# Editing a nanobody against a DUF2288 domain-containing protein

The starting design was a 117-residue nanobody that sat against a helix near the N-terminus of its target, a DUF2288 domain-containing protein from Pseudomonadota. All structures and outcomes described here were computed, and none was measured.

Target sequence: MTNPKEILRAKVNLETAQMQWREMQRYFASGAAIFVAPELDLVETAYQMSEDNAPLISQWMAAGQFGKVTDEQAQVWWDADAVLWAVVVSPWVLVQPAGDDN

Starting nanobody: QVQLQESGGGLVEAGGSLRLSCLGSGLISSFRSVGWFRQAPGKEREFVASIMTRSGSTNYADSVKGRFTISRDNAKNTVYLQMSSLKPEDTAVYYCAGLTYGLELVWGQGTQVTVSS

Computed backbone of the complex, before any changes:
Amino acid sequence: MTNPKEILRAKVNLETAQMQWREMQRYFASGAAIFVAPELDLVETAYQMSEDNAPLISQWMAAGQFGKVTDEQAQVWWDADAVLWAVVVSPWVLVQPAGDDN
Amino acid sequence: QVQLQESGGGLVEAGGSLRLSCLGSGLISSFRSVGWFRQAPGKEREFVASIMTRSGSTNYADSVKGRFTISRDNAKNTVYLQMSSLKPEDTAVYYCAGLTYGLELVWGQGTQVTVSS
Repeated sequence: MTNPKEILRAKVNLETAQMQWREMQRYFASGAAIFVAPELDLVETAYQMSEDNAPLISQWMAAGQFGKVTDEQAQVWWDADAVLWAVVVSPWVLVQPAGDDN
Repeated sequence: QVQLQESGGGLVEAGGSLRLSCLGSGLISSFRSVGWFRQAPGKEREFVASIMTRSGSTNYADSVKGRFTISRDNAKNTVYLQMSSLKPEDTAVYYCAGLTYGLELVWGQGTQVTVSS
């Protein structure tokens, strides 16, 4: 018997990867790149977004923990040739800064 | 559809090492990503590690970072999980899983890893 929540989390984990910011410009240009603050769990965030949990998403947005990548942040990441954790939650891509010990 | 088969499980002392293998019945590159999950008795199946088949990008659960390494050998059509510094809490059935480009999950049958103190 397969738990639907476990299946979704497994898919999110298998879709999560480090990617270079410079390779994600089509998502940024279309407004589909979403910042996820380092203190949030990227997999849990992607899961809740795929479940359409609007109240929780609104809380994160109000706290500045979730939202469209700004032009300023995009430029910083571009100049640094940044590598980010990324996961696609169609049509969005969620991106989170990668740590040194990954 | 490509099927996955795990091997390499067994009994190992704490602090020891073990390498798990995940072999595909067809090309592993037909999956978008391949990874390892584990399930201890009475617990939910949890993510361990994954590798993107085209880019080679890897991802690890916090509990195994620095101790486990996932890798792929194209010539042998196999994904490996090298486990080091094993702890009793690593005891579980380990499953290989593949995510297809159609976003379907394919699971292996599992292999038991037991870490004794």

Residues are numbered sequentially along each chain, without an antibody numbering scheme.

The target's Leu14 lay at the centre of the interface, touched by the binder's Ser33 (CDR1), Phe37 (framework) and Leu99 (CDR3). Ser33 also hydrogen-bonded to its backbone. From CDR3, Leu105 rested on target Ile7 and Lys11, and the backbone of Leu103 hydrogen-bonded to Lys11. Framework residues Phe37 and Trp107 covered target Ala10, Phe47 met Asn13, and Glu44 lay near the similarly charged Glu6. CDR2 reached beyond the helix to target Ala17, Gln18 and Trp85.

Each variant was made from, and compared with, the best design so far, called the incumbent.

## 1. Ser33Thr

With Ser33Thr in CDR1, predicted affinity fell sharply. Serine had fitted against target Leu14 and hydrogen-bonded to its backbone, whereas the variant had no reliable pose. Threonine keeps the hydroxyl but adds a methyl group, which suggests that the site had little room to spare.

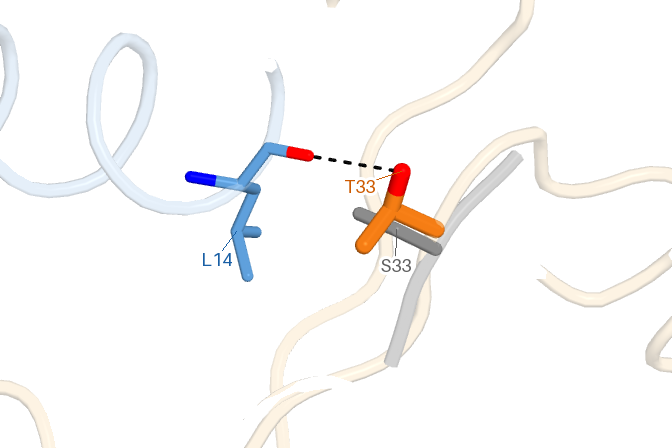
Ser33Thr beside target Leu14, with the old side chain in gray, the new one in orange and target residues in blue. Here and below, any dashes link polar atoms that lie close in one sampled model; some don't hold up in repeat predictions, and the text doesn't count them.

## 2. Met52Ile

Met52Ile, in CDR2, weakened the modelled interaction. Methionine had lain across target Glu15 and Ala17, but with isoleucine the binder could not be placed with confidence. A side chain that branches close to the backbone may fit here less easily than a long, flexible one.

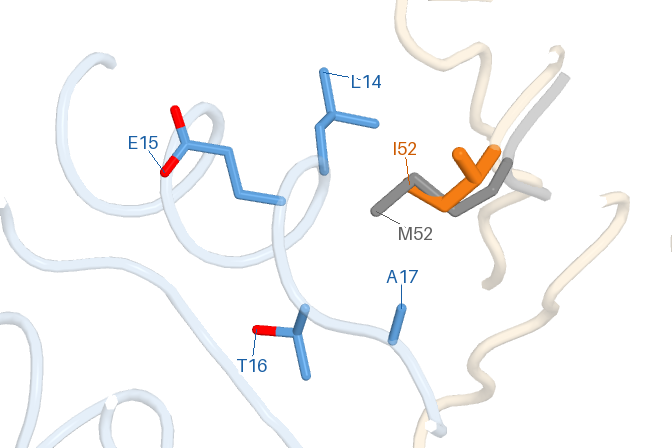
Met52Ile with target Leu14, Glu15, Thr16 and Ala17.

## 3. Ser57Asn

The predicted effect of Ser57Asn, also in CDR2, was negative. Serine had hydrogen-bonded to the backbone of target Gln18, in a strand, and the variant's pose was uncertain. Asparagine can form such bonds too, but its longer reach may have spoiled the geometry.

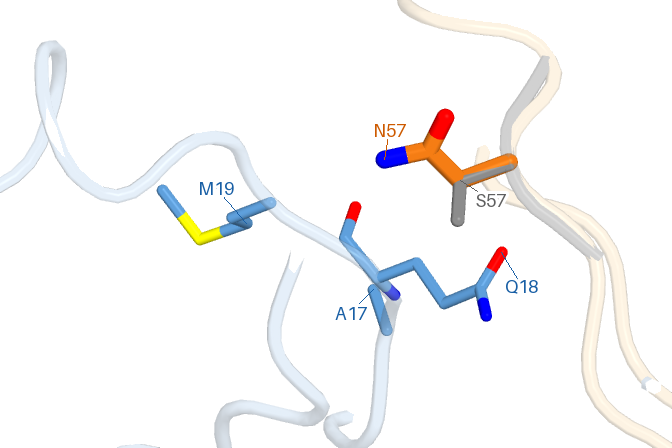
Ser57Asn, laid onto the earlier design's pose, near target Ala17, Gln18 and Met19.

## 4. Leu99Trp

Leu99Trp in CDR3 brought a large fall in predicted affinity. Leucine had nestled against target Leu14 and Glu15. No dependable pose emerged with tryptophan, whose rigid rings were probably too bulky for this spot on the helix.

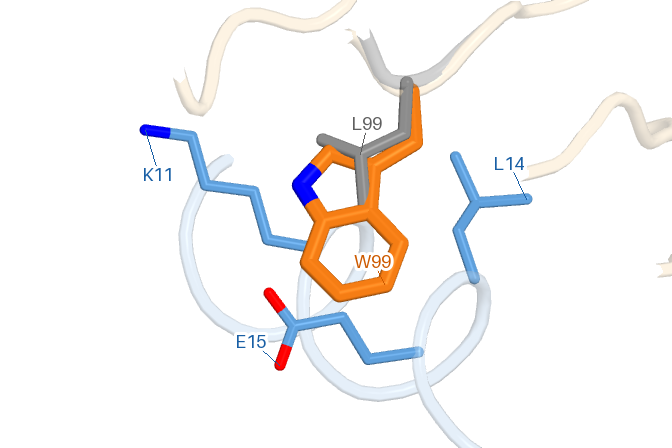
Leu99Trp, laid onto the earlier design's pose, beside target Lys11, Leu14 and Glu15.

## 5. Leu103Asp

Predicted affinity rose with Leu103Asp in CDR3, and this variant became the incumbent. Leucine had engaged target Lys11 through a backbone hydrogen bond. Aspartate kept that bond and added a salt bridge to the same lysine, although it also brought a negative charge near target Glu15. Elsewhere, the binder's Arg32 gained a salt bridge with Glu15. An acid plausibly suited the neighbouring lysine better than a hydrocarbon had, but the outcome did not reveal how much each new contact contributed.

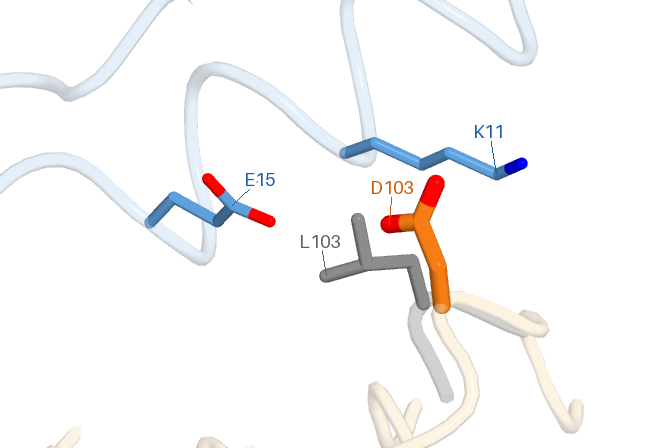
Leu103Asp with target Lys11 and Glu15.

## 6. Leu99Gln

The modelled interaction got weaker with Leu99Gln. In the incumbent, this CDR3 leucine touched target Lys11, Leu14 and Glu15. Glutamine kept those contacts and added a hydrogen bond to Glu15, which apparently did not repay the cost of putting a polar amide against Leu14. Together with the tryptophan result, this suggested a need for a nonpolar side chain of moderate size.

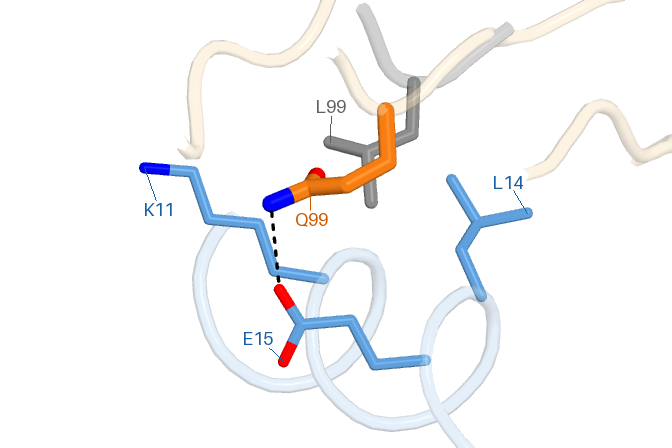
Leu99Gln against target Lys11, Leu14 and Glu15.

## 7. Ser50Thr

Ser50Thr in CDR2 lowered predicted affinity. Serine had only grazed target Asn13 and Leu14, while threonine pressed against Leu14. Closer contact can look like better packing, but here the added methyl group may have crowded a surface that already fitted.

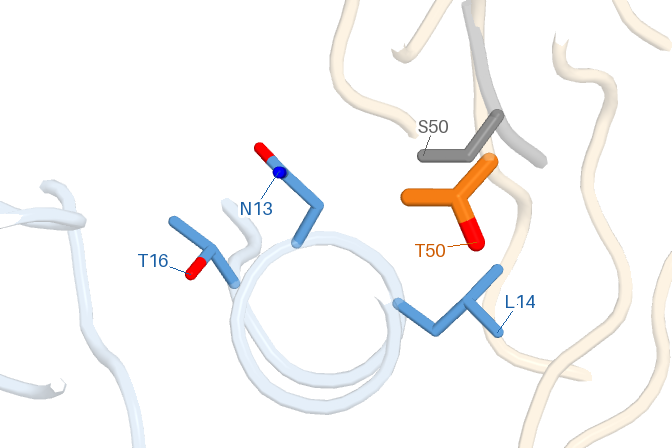
Ser50Thr near target Asn13, Leu14 and Thr16.

## 8. Leu105Tyr

Leu105Tyr, in CDR3, had a strongly negative predicted effect. Leucine had rested on target Ile7 and Lys11, a turn apart on the helix, and the tyrosine variant found no convincing pose. A compact aliphatic group probably matched isoleucine and the hydrocarbon stem of lysine better than a long, flat ring could.

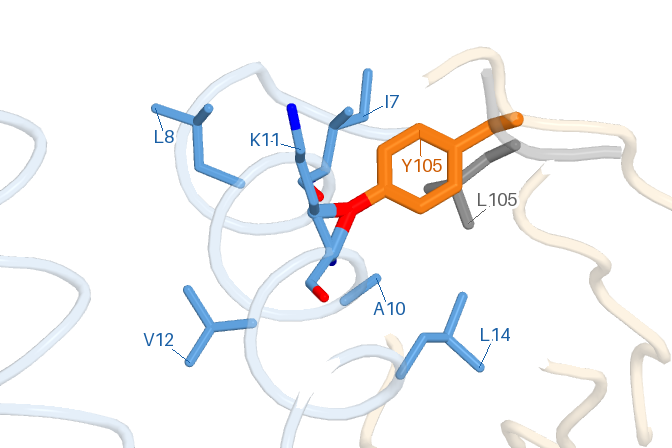
Leu105Tyr with target Ile7, Leu8, Ala10, Lys11, Val12 and Leu14.

## 9. Ala97Val

Predicted affinity fell with Ala97Val, at the base of CDR3. Alanine had made only slight contact with target Leu14, and valine packed directly against it. As at binder position 50, the extra bulk may have taken up space that Leu14 needed.

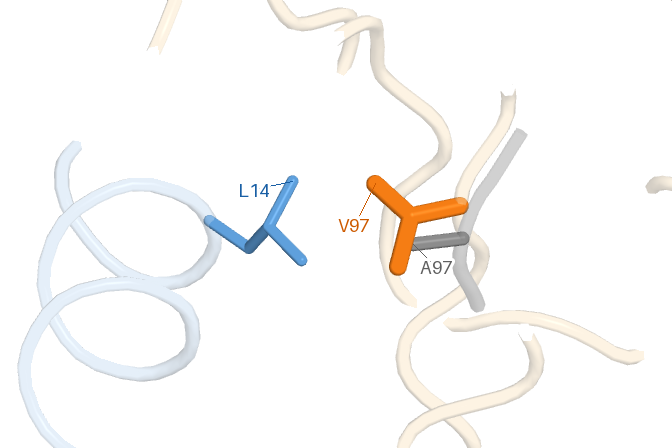
Ala97Val beside target Leu14.

## 10. Asn59Ile

Asn59Ile in CDR2 made the modelled interaction much weaker. Asparagine had leaned on target Trp85, and isoleucine touched both Trp85 and Thr16. The wider contact did not explain the loss. One possibility was that this site, bordered by target Asn13 and Thr16, favored a side chain with a polar end.

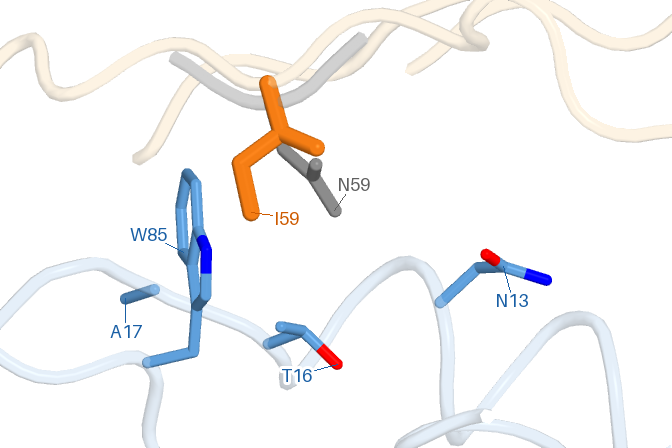
Asn59Ile with target Asn13, Thr16, Ala17 and Trp85.

## 11. Ser50Ile

With Ser50Ile, predicted affinity dropped steeply. The light touch of the CDR2 serine on target Asn13 and Leu14 gave way to a complex with no trustworthy pose. Isoleucine is larger than threonine and fared worse, as would be expected if space were tight, though losing the hydroxyl may also have mattered.

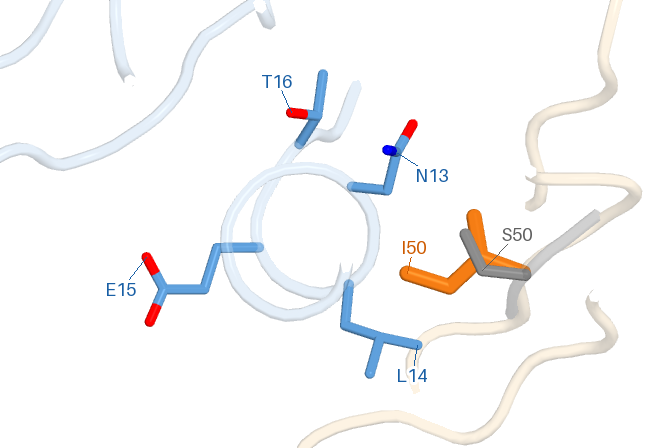
Ser50Ile near target Asn13, Leu14, Glu15 and Thr16.

## 12. Asn59Leu

The predicted effect of Asn59Leu was negative. Like isoleucine, leucine kept this CDR2 position's contact with target Trp85 and added Thr16. The penalty was smaller, perhaps because leucine branches farther from the backbone. Neither purely nonpolar replacement matched asparagine.

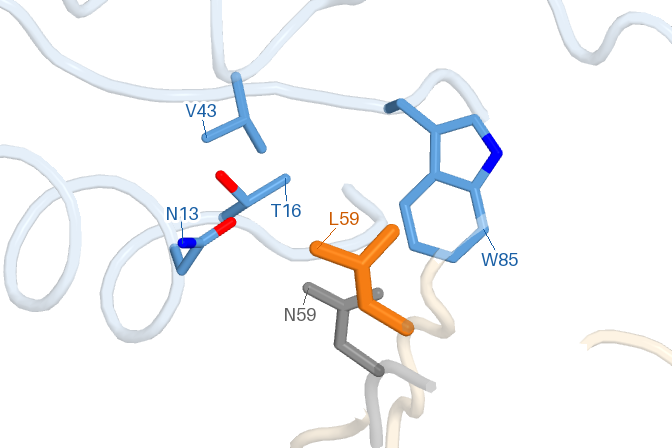
Asn59Leu with target Asn13, Thr16, Val43 and Trp85.

## 13. Gly98Glu

Gly98Glu in CDR3 greatly weakened the modelled interaction. Glycine had scarcely reached target Leu14, and the variant's placement was unreliable. So slight a contact explained little. Adding a side chain may have disturbed the loop that positioned the binder's Leu99.

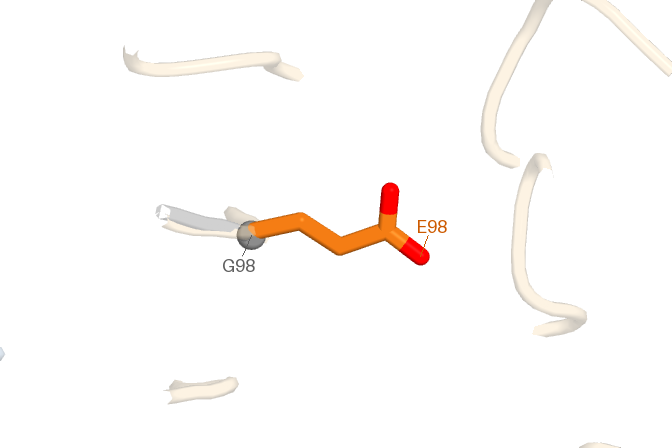
A close-up of Gly98Glu, with no target residue near enough to be drawn.

## 14. Asn59Lys

Asn59Lys strengthened the modelled interaction, and the variant replaced the incumbent, carrying Asp103 with it. Where asparagine had touched target Trp85, lysine lay along Thr16 and Trp85 and hydrogen-bonded to Asn13. Isoleucine and leucine had reached Thr16 and Trp85 without benefit, so the advantage probably came from an unbranched stem that delivered a polar tip to Asn13.

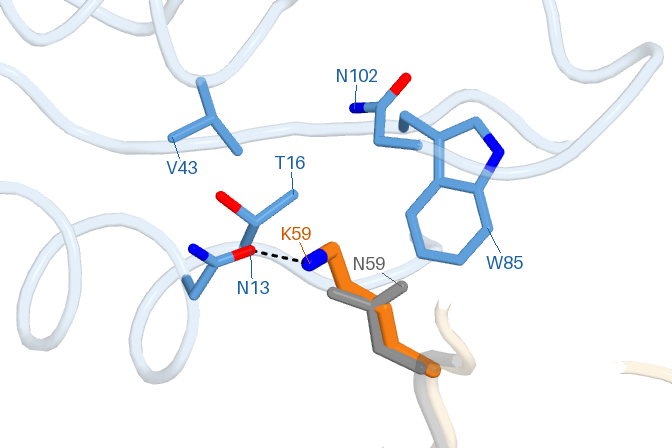
Asn59Lys with target Asn13, Thr16, Val43, Trp85 and Asn102.

## 15. Ser33Arg

Ser33Arg caused a large drop in predicted affinity. The CDR1 serine had held the backbone of target Leu14, and with arginine the pose became doubtful. Although target Glu15 offered an opposite charge nearby, both threonine and arginine had now fared badly, suggesting that this position depended on a very small side chain.

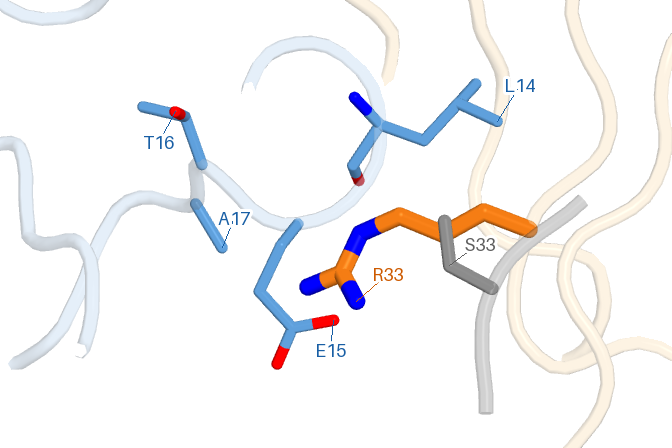
Ser33Arg beside target Leu14, Glu15, Thr16 and Ala17.

## 16. Met52Gln

The predicted effect of Met52Gln was positive, and the variant, which retained Lys59 and Asp103, became the incumbent. Methionine had touched target Glu15 and Ala17. Glutamine gave up the Glu15 contact, stayed on Ala17 and hydrogen-bonded to the backbone of Leu14. It has roughly methionine's reach, avoids isoleucine's early branch and ends in an amide, which plausibly suited a backbone carbonyl exposed near the end of the helix.

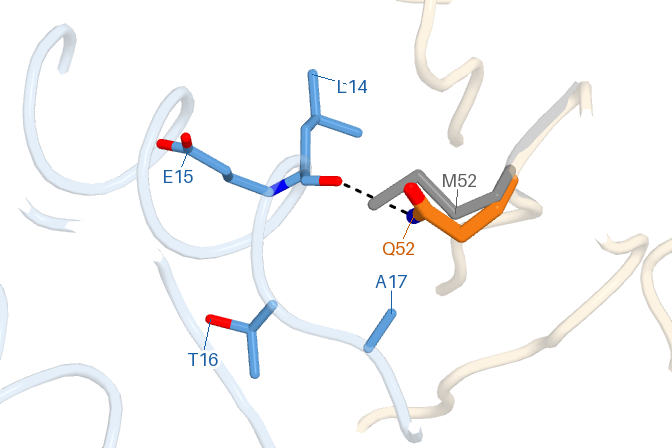
Met52Gln with target Leu14, Glu15, Thr16 and Ala17.

## 17. Gly98Lys

Gly98Lys lowered predicted affinity. Lysine, like glycine, hardly touched target Leu14, while the neighbouring binder residue Leu99 lost its contact with target Lys11. The edit thus offered the target no new partner and may have shifted CDR3.

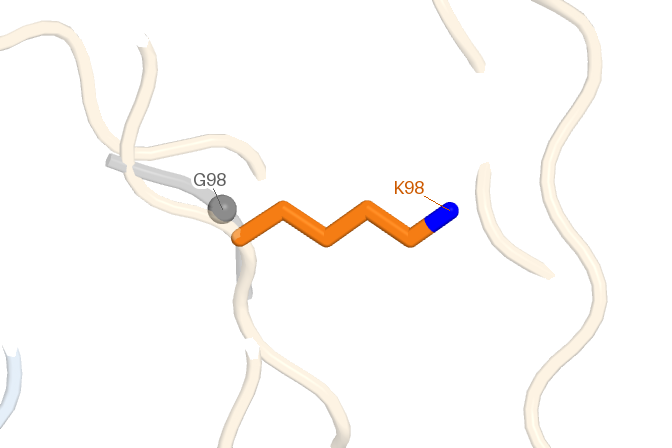
A close-up of Gly98Lys, with no target residue within drawing range.

## 18. Gly98Leu

With Gly98Leu, the modelled interaction got weaker. Contact with target Leu14 stayed marginal, and a new contact elsewhere, between binder Lys65 and target Asn102, did not account for the decline. Acidic, basic and nonpolar replacements had all done worse than glycine, which pointed to a role in shaping the loop.

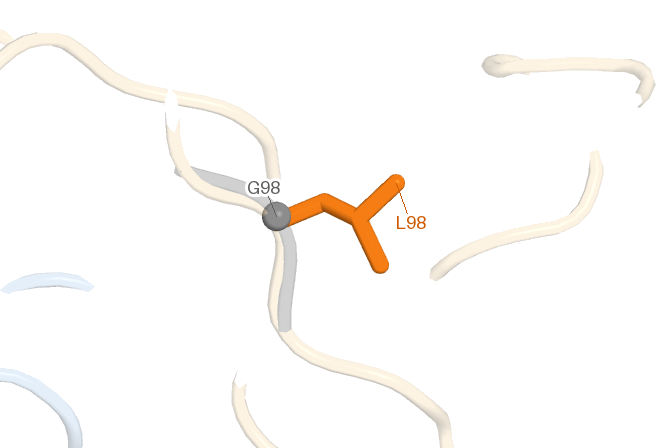
A close-up of Gly98Leu, with no target residue close enough to appear.

## 19. Arg32Ala

Arg32Ala in CDR1 left predicted affinity about the same, and the incumbent was kept. Arginine had formed a salt bridge with target Glu15, whereas alanine made no consistent contact. The bridge therefore seemed to contribute little in this design, perhaps because water competed well for both charges.

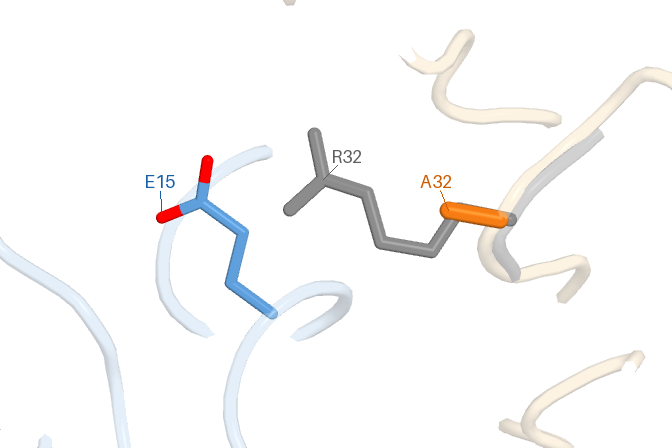
Arg32Ala with target Glu15.

## The resulting design

The best design overall was variant 16, combining Met52Gln, Asn59Lys and Leu103Asp. Its predicted affinity was far higher than that of the starting design, and its interface was modelled with moderate confidence.

Final nanobody: QVQLQESGGGLVEAGGSLRLSCLGSGLISSFRSVGWFRQAPGKEREFVASIQTRSGSTKYADSVKGRFTISRDNAKNTVYLQMSSLKPEDTAVYYCAGLTYGDELVWGQGTQVTVSS

Not every earlier contact persisted. Asp103 kept its backbone hydrogen bond to target Lys11 and remained near Glu15, but its salt bridge was no longer evident. Neither was the bond from Ser57 to target Gln18, nor the contact between Leu105 and target Ile7. The framework's Arg45 and Trp107 now touched target Met1.

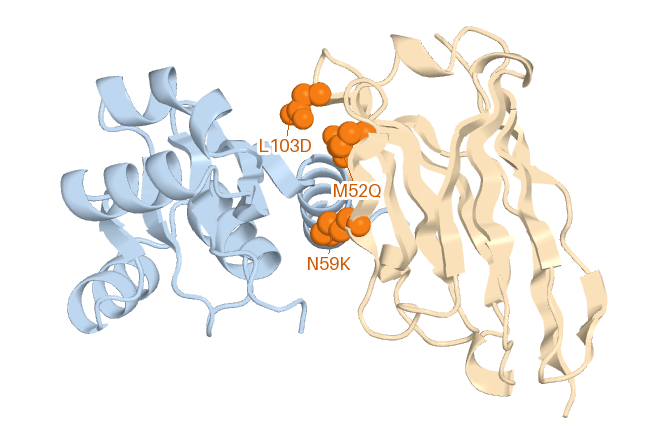
The final complex, with the target in pale blue, the binder in pale orange and side chains that differ from the start as orange spheres.

## What this target wants from a binder

The predictions favored a close but uncrowded fit around target Leu14. Binder Ser33 and Gln52 hydrogen-bonded to its backbone, Phe37 and Leu99 packed against it, and small residues were preferred at positions 50, 97 and 98. Leucine did best among the residues tried at positions 99 and 105, both beside target Lys11. The framework's Phe37, Phe47 and Trp107 covered target Ala10 and Asn13, though their importance went untested.

Around this core, the predictions favored polar side chains of the appropriate reach: glutamine at 52, lysine at 59 stretching past target Trp85 to Asn13, serine at 57, and aspartate at 103 near target Lys11. Position 32 tolerated the loss of its charge.

They disfavored enlarging the small residues around target Leu14, putting aromatic rings at binder positions 99 or 105, making 99 polar, and placing branched nonpolar residues at 52 or 59. Extra packing alone was a poor guide, since it repeatedly came with lower predicted affinity.